# Mutations of a nanobody against a head vertex assembly chaperone

A phenylalanine, set on a helix among acidic side chains, marks the site examined on the head vertex assembly chaperone of an unclassified Ishigurovirus. Nothing was measured: all structures and effects on binding were predicted by a model.

Target sequence: MNAAELVKQIDINQKEREKDLPTLSKTLYDQIVKEMLDMEVTSHMVESRDVDNFLFDVGPEVTIGRWDFIRQYLIPEFKKNGFDAKCVYESIEITVNKQLEVMFKWNTN

Starting nanobody sequence: QVQLVEYGGGSVQAGGYLRLSCVASGSNFSSFTFGWYRQAPGKERELVASIFVNDYTRYADSVKGRFTISRDNAKNTVYLQMNSLKPEDTAVYYCAAFNFLRGRLDYWGQGTQVTVSS

Predicted starting complex, target first:
Amino acid sequence: MNAAELVKQIDINQKEREKDLPTLSKTLYDQIVKEMLDMEVTSHMVESRDVDNFLFDVGPEVTIGRWDFIRQYLIPEFKKNGFDAKCVYESIEITVNKQLEVMFKWNTN
Amino acid sequence: QVQLVEYGGGSVQAGGYLRLSCVASGSNFSSFTFGWYRQAPGKERELVASIFVNDYTRYADSVKGRFTISRDNAKNTVYLQMNSLKPEDTAVYYCAAFNFLRGRLDYWGQGTQVTVSS
Repeated sequence: MNAAELVKQIDINQKEREKDLPTLSKTLYDQIVKEMLDMEVTSHMVESRDVDNFLFDVGPEVTIGRWDFIRQYLIPEFKKNGFDAKCVYESIEITVNKQLEVMFKWNTN
Repeated sequence: QVQLVEYGGGSVQAGGYLRLSCVASGSNFSSFTFGWYRQAPGKERELVASIFVNDYTRYADSVKGRFTISRDNAKNTVYLQMNSLKPEDTAVYYCAAFNFLRGRLDYWGQGTQVTVSS
């Protein structure tokens, strides 16, 4: 195995390990939104430790750290679905986007 | 507070099948992730299968293609269909429920024995 083949195989292995991360992001997103719906809230704080607990329970093959998962996968998942999401100390603050909330109030008149 | 009770354990010949049920009592069934775990004598407890809030499922490699986890939110019940059973599937099987968003609250059943003979 030459150096170019080594680099290519490392890249293949990394992509294989990461292939499930979008699905895992969607899974945790659905869990959080379900919790918000059950509580009937439009703003919610999720502790980063809870994300660790989720990733740990998925299985030992998942090696991404919680903050890399949050920043690269989870926050973008929320933003594309009509939420504001940001890190606040050791947590993620998730809020229904203000523009969407204003539109909802107008449409329920 | 959630209480979990497993049903359906027993003895079966290799190649047979069993269906385990886990009946949950308490609130918020649909907000839990559920898992089936097993522990054979002298071994550590291992995750067999899990089902998440959005019905995403994961399986241990040793049971893929043979076992199926499912749930019925209307009946507050989680199932494990175990097909093509092998002697190495012999263990106590535990149902567990967890909600990561509440500081990882874990609830466990008492377990049910599954014995697969050659």

Numbering is sequential along each chain and follows no antibody scheme. At the start, binder Phe52 in CDR2 rested against target Thr27, Phe54 and Val58. CDR1 formed hydrogen bonds to target Gln31, Lys34 and Asp38, while two CDR3 arginines paired with target Glu35 and Asp57.

(1) Following R102G in CDR3, the target was predicted to be bound worse than by the starting design. Binder Arg102 had formed a salt bridge with target Glu35, whereas glycine made no lasting contact. Losing a polar side chain or loosening the loop may have outweighed a new bond from the binder Phe100 backbone to that glutamate. The starting design remained the running best.

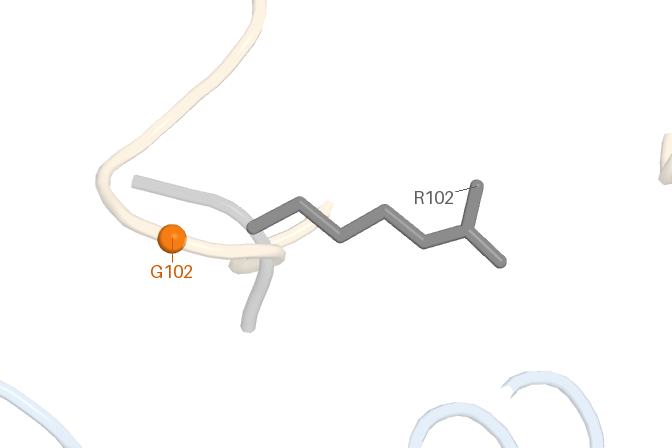
R102G is shown with the old binder laid onto the new pose, the old side chain gray and the new residue orange; target residues, elsewhere blue, are too distant to be drawn. These views use one predicted model apiece and draw its polar contacts as dashes; the discussion ignores those that don't recur across predictions.

(2) The CDR3 combination F100M, L101G and G103V was computed to be strongly unfavorable for binding. Binder Phe100 had lain against target Asn53, Phe54 and Asp57, and binder Leu101 against target Gln31, Ile32 and Glu35; binder Gly103 had grazed target Asp50. The variant could not be placed reliably and was discarded. Lost hydrophobic packing was a plausible cause, but no mutation was isolated.

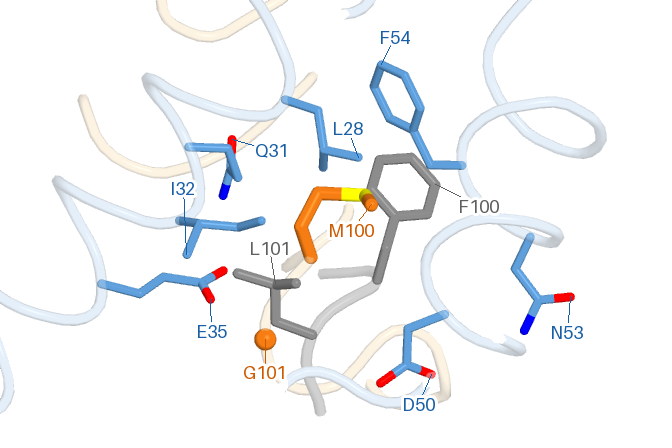
F100M and L101G are shown with target Gln31, Ile32, Glu35, Asn53 and Phe54.

(3) In the variant with N54Q in CDR2 and N99R in CDR3, predicted recognition of the target was poorer. Binder Asn54 had hydrogen-bonded to target Thr27 and Asp30, while binder Asn99 had scarcely reached target Gln31 and Glu35. The longer glutamine may have misplaced its amide, but the variant's pose was too uncertain to tell. Neither mutation was kept.

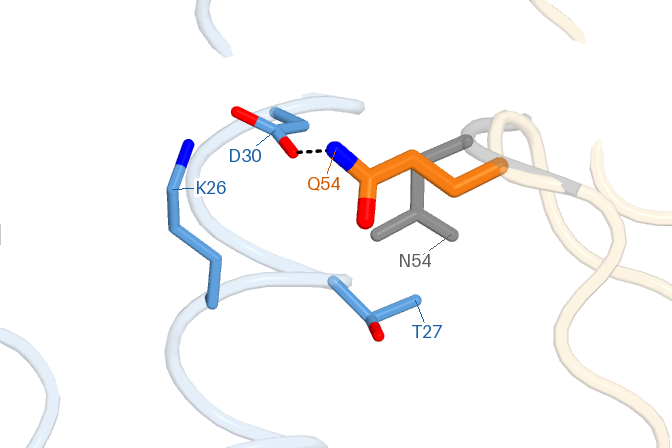
N54Q is shown with target Lys26, Thr27 and Asp30.

(4) Modelled affinity after F98W in CDR3 stood above that of the running best. Binder Phe98 had merely leaned on target Asp57, whereas tryptophan hydrogen-bonded to it. The indole NH offers a carboxylate the donor that phenylalanine lacks, which probably outweighed the lost contacts of binder Phe100 and Arg104 with target Asn53. F98W was carried forward.

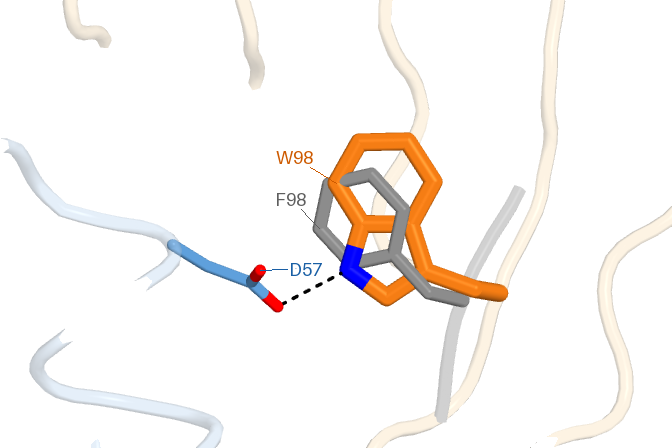
F98W is shown with target Asp57.

(5) With F52Y in CDR2, the complex was predicted to stay about as stable as before. The ring remained against target Thr27 and Phe54, and the tyrosine also reached target Val58 and hydrogen-bonded to target Asp57. That bond may only have repaid the cost of removing water from the hydroxyl. The running best was unchanged.

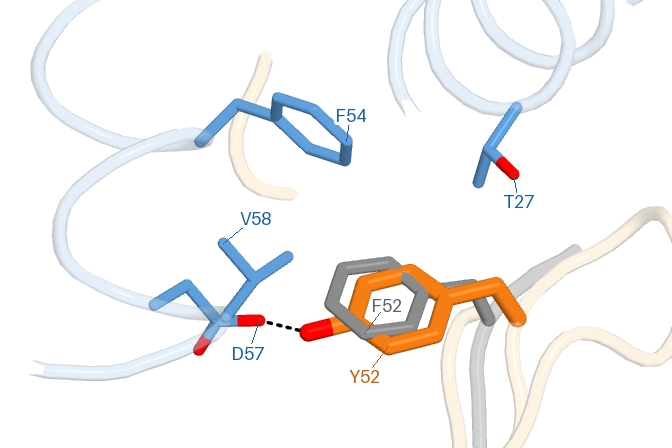
F52Y is shown with target Thr27, Phe54, Asp57 and Val58.

(6) Per the model, F52Y together with N99K and F100V in CDR3 probably enhanced recognition of the target. Binder Tyr52 kept the ring contacts with target Thr27 and Phe54. At binder position 99, a hydrogen bond to target Glu35 gave way to packing against it and a salt bridge with target Asp38. Binder Val100, like the phenylalanine, touched target Leu28 and Gln31, but exchanged target Phe54 for Asp50. Target Glu35 lost its salt bridge with binder Arg102 and accepted backbone hydrogen bonds from binder Val100 and Leu101. This arrangement appeared to suit the acidic helix, although credit could not be divided. All three mutations were kept.

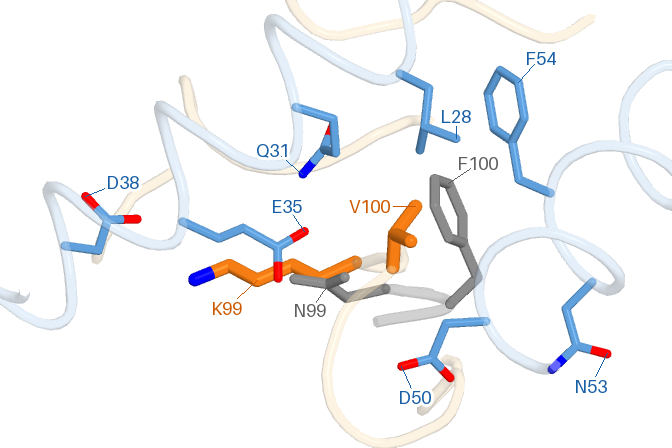
F100V and N99K are shown with target Leu28, Gln31, Glu35, Asp38, Asp50 and Phe54.

(7) Following Y56H in CDR2 and R102N in CDR3, the target was expected to be bound better than by the running best. Binder His56 stayed against target Thr23 and Thr27 but gave up target Leu24, which binder Arg58 now touched. Binder Asn102 preserved a backbone hydrogen bond to target Asp50 and added a bond to target His44. With the arginine's salt bridge already gone, a short amide may have fitted better. Both mutations were carried forward.

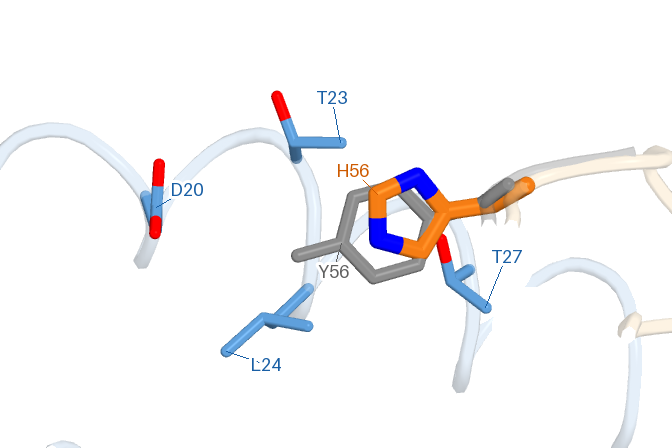
Y56H is shown with target Asp20, Thr23, Leu24 and Thr27.

(8) N28K in CDR1 with Y52I in CDR2 was predicted to be highly unfavorable for binding. Binder Asn28 had only brushed target Asp38, whereas binder Tyr52 had sat against target Thr27 and Phe54. No dependable pose emerged, and the pair was dropped. Because phenylalanine and tyrosine had both served at position 52, loss of the flat ring was the likelier cause, though it was not tested alone.

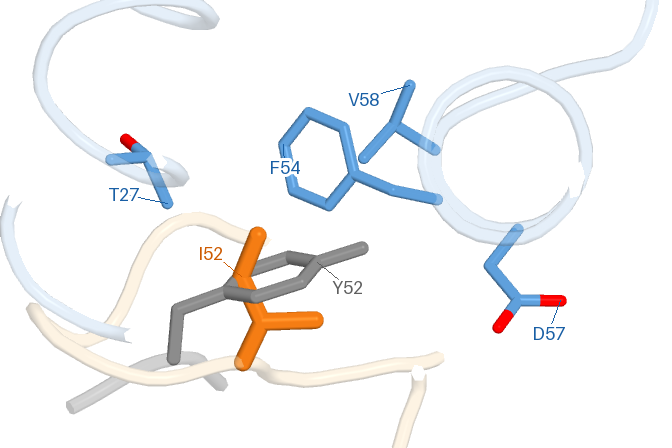
Y52I is shown with target Thr27, Phe54, Asp57 and Val58.

(9) In the variant with V53S in CDR2 and K99Y and N102Y in CDR3, computed recognition was much poorer. Binder Ser53 traded the valine's packing against target Asp30 and Gln31 for hydrogen bonds to the latter and contact with target Lys34. Binder Tyr99 still touched target Glu35 but lacked the salt bridge to target Asp38. Binder Tyr102 met target Met39 instead of bonding to target His44 and Asp50. The bulky rings may have been poor substitutes for these polar pairings. None of the three was kept.

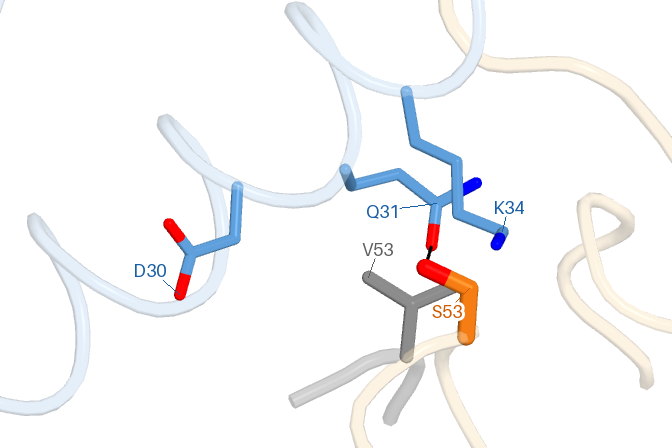
V53S is shown with target Asp30, Gln31 and Lys34.

(10) Predicted affinity after the CDR2 reversion H56Y stood about level with that of the running best. Tyrosine regained target Leu24, and binder Tyr52 bonded to target Asp57, but binder Arg58 lost target Leu24 and a salt bridge with target Asp20. Gains and losses apparently cancelled, which suggested that R102N had driven the improvement in trial 7. Binder His56 was retained.

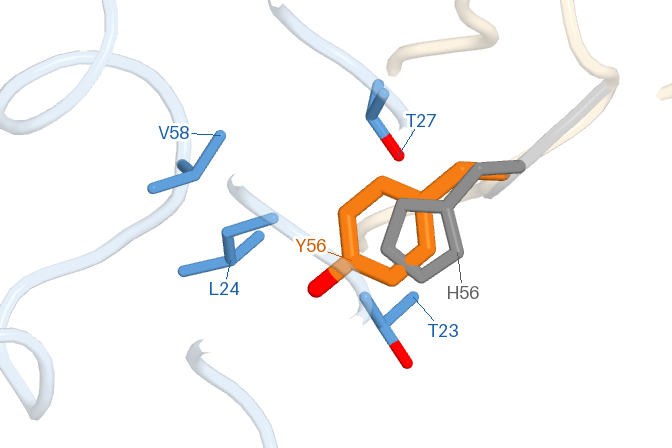
H56Y is shown with target Thr23, Leu24, Thr27 and Val58.

(11) Owing to N28A and S31L in CDR1 and L101Y in CDR3, the modelled complex weakened greatly. Binder Asn28 had been peripheral, but binder Ser31 had hydrogen-bonded to target Gln31 and Asp38, and binder Leu101 had nestled among target Ile32, Glu35, His44 and Val46. Leucine removed the serine's hydroxyl, and tyrosine may have been too large for its niche. Without a trustworthy pose, neither explanation could be checked. The variant was set aside.

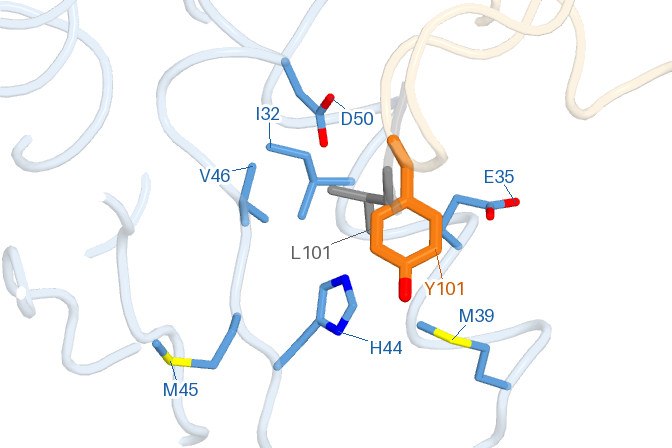
L101Y is shown with target Ile32, Glu35, His44 and Val46.

(12) Per the model, T33V in CDR1 probably enhanced recognition of the target. Binder Thr33 had hydrogen-bonded to target Gln31, and the similarly shaped but nonpolar valine packed against it instead. Binder Val53 gained a backbone hydrogen bond to that glutamine and contact with target Lys34, while binder Tyr52 reached target Val58. Replacing the hydroxyl with a methyl group may thus have let CDR2 settle more closely. T33V joined the running best.

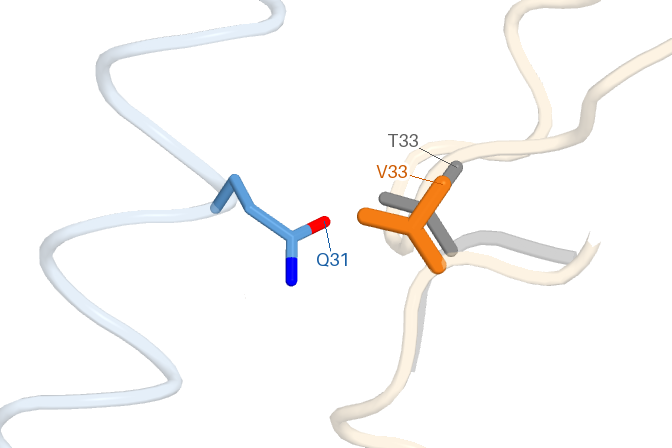
T33V is shown with target Gln31.

(13) Following V33P, R58K and V100H, one in each CDR, the target was predicted to be bound far worse than by the running best. Both binder valines had touched target Gln31, and binder Arg58 had formed salt bridges with target Asp20 and Glu61 and bonded to the target Val58 backbone. Proline can distort a backbone, lysine offers fewer bonding directions than arginine, and histidine is larger and more polar than valine. Any of these could have mattered, but the variant's placement was unresolved. It was discarded.

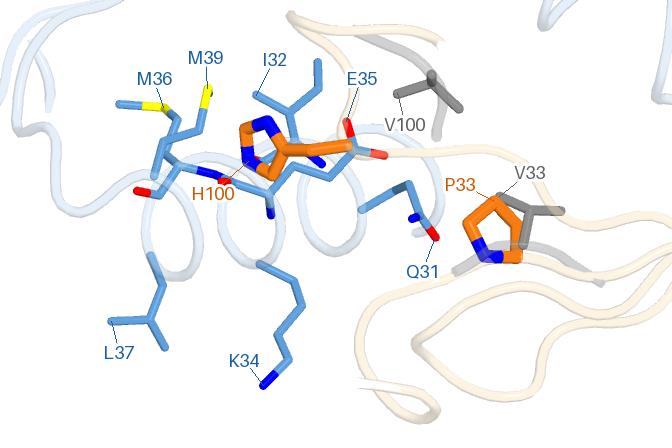
V100H and V33P are shown on the earlier design's pose, with target Gln31, Ile32, Lys34 and Glu35.

(14) K99R with R104N, both in CDR3, was computed to be unfavorable for binding. Binder Arg99 reproduced the lysine's packing against target Glu35 and its salt bridge with target Asp38. Binder Asn104 made no persistent contact in place of the salt bridge to target Asp57, and binder Asn102 lost its bond to target His44. The missing charge pair was a likely, though unproven, cause. Neither mutation was kept.

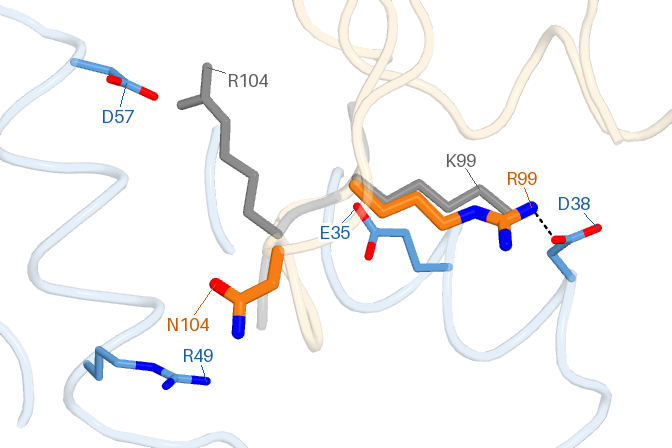
K99R and R104N are shown with target Glu35, Asp38, Arg49 and Asp57.

(15) In the variant with S30W in CDR1 and L101W and N102Y in CDR3, predicted recognition was far poorer. Binder Ser30 had hardly met target Lys34, but binder Leu101 had filled the space beside target Ile32 and Val46, and binder Asn102 had bonded to target His44 and Asp50. No credible pose was obtained, and the variant was dropped. As in trials 9 and 11, large rings may have crowded this part of CDR3.

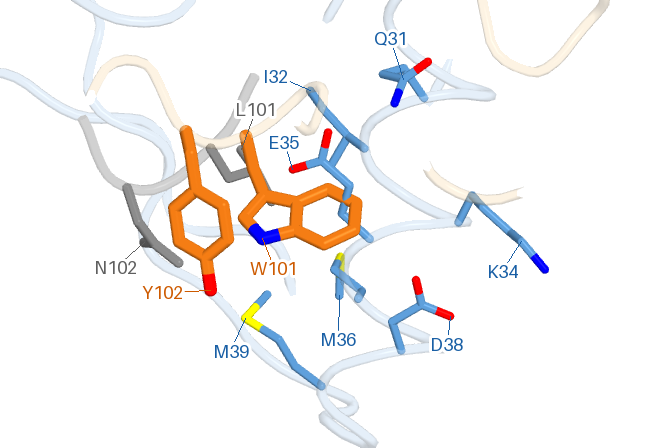
L101W and N102Y are shown on the earlier design's pose, with target Ile32, Glu35, Met36 and Met39.

(16) Computed affinity after G103S in CDR3 stood below that of the running best. The glycine's backbone hydrogen bond to target Asp50 gave way to a bond from serine to target Asn53, and binder Arg104 came close to the like-charged target Arg49. Glycine probably permitted a loop shape that a side chain disturbed. The mutation was not kept.

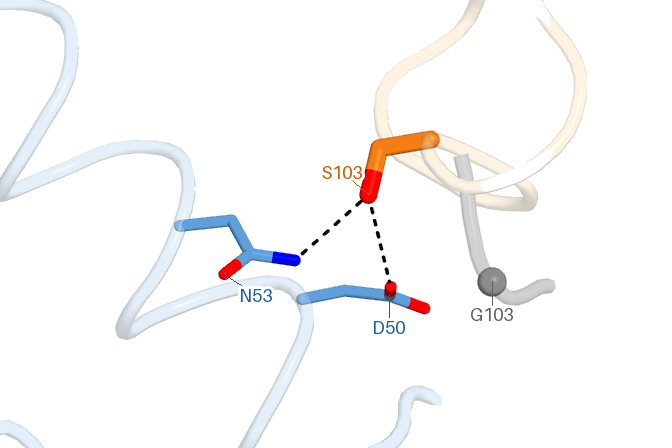
G103S is shown with target Asp50 and Asn53, the old binder laid onto the new pose.

The best design overall came from trial 12. It carried T33V, F52Y, Y56H, F98W, N99K, F100V and R102N, and was predicted to bind far better than the starting nanobody, with a confidently modelled interface.

Final sequence: QVQLVEYGGGSVQAGGYLRLSCVASGSNFSSFVFGWYRQAPGKERELVASIYVNDHTRYADSVKGRFTISRDNAKNTVYLQMNSLKPEDTAVYYCAAWKVLNGRLDYWGQGTQVTVSS

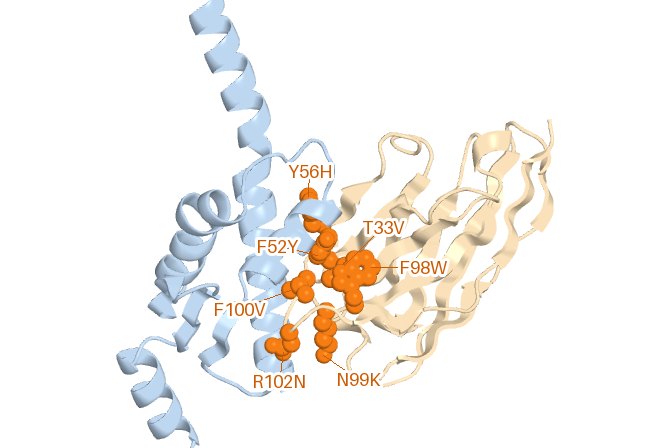
The final complex is shown with the target pale blue, the binder pale orange and the mutated side chains as orange spheres.

The predictions favored a binder that met the target's acidic residues with positive charges: Arg58 for target Asp20 and Glu61, Lys99 for target Asp38, and Arg104 for target Asp57. They also favored an aromatic ring at binder position 52 against target Phe54, valines at binder positions 33, 53 and 100 around target Gln31, and binder Leu101 beside target Ile32 and Val46. Short polar side chains at binder positions 31, 54 and 102 supplied hydrogen bonds, as did the CDR3 backbone to target Glu35 and Asp50. Tryptophan was preferred to phenylalanine at binder position 98, although its hydrogen bond was not among the final contacts. The predictions argued against glycine at binder position 102 and against replacing binder Gly103. Less certainly, because the mutations came in groups, they disfavored large rings at binder positions 101 and 102, loss of the ring at 52, and loss of the charge at 104.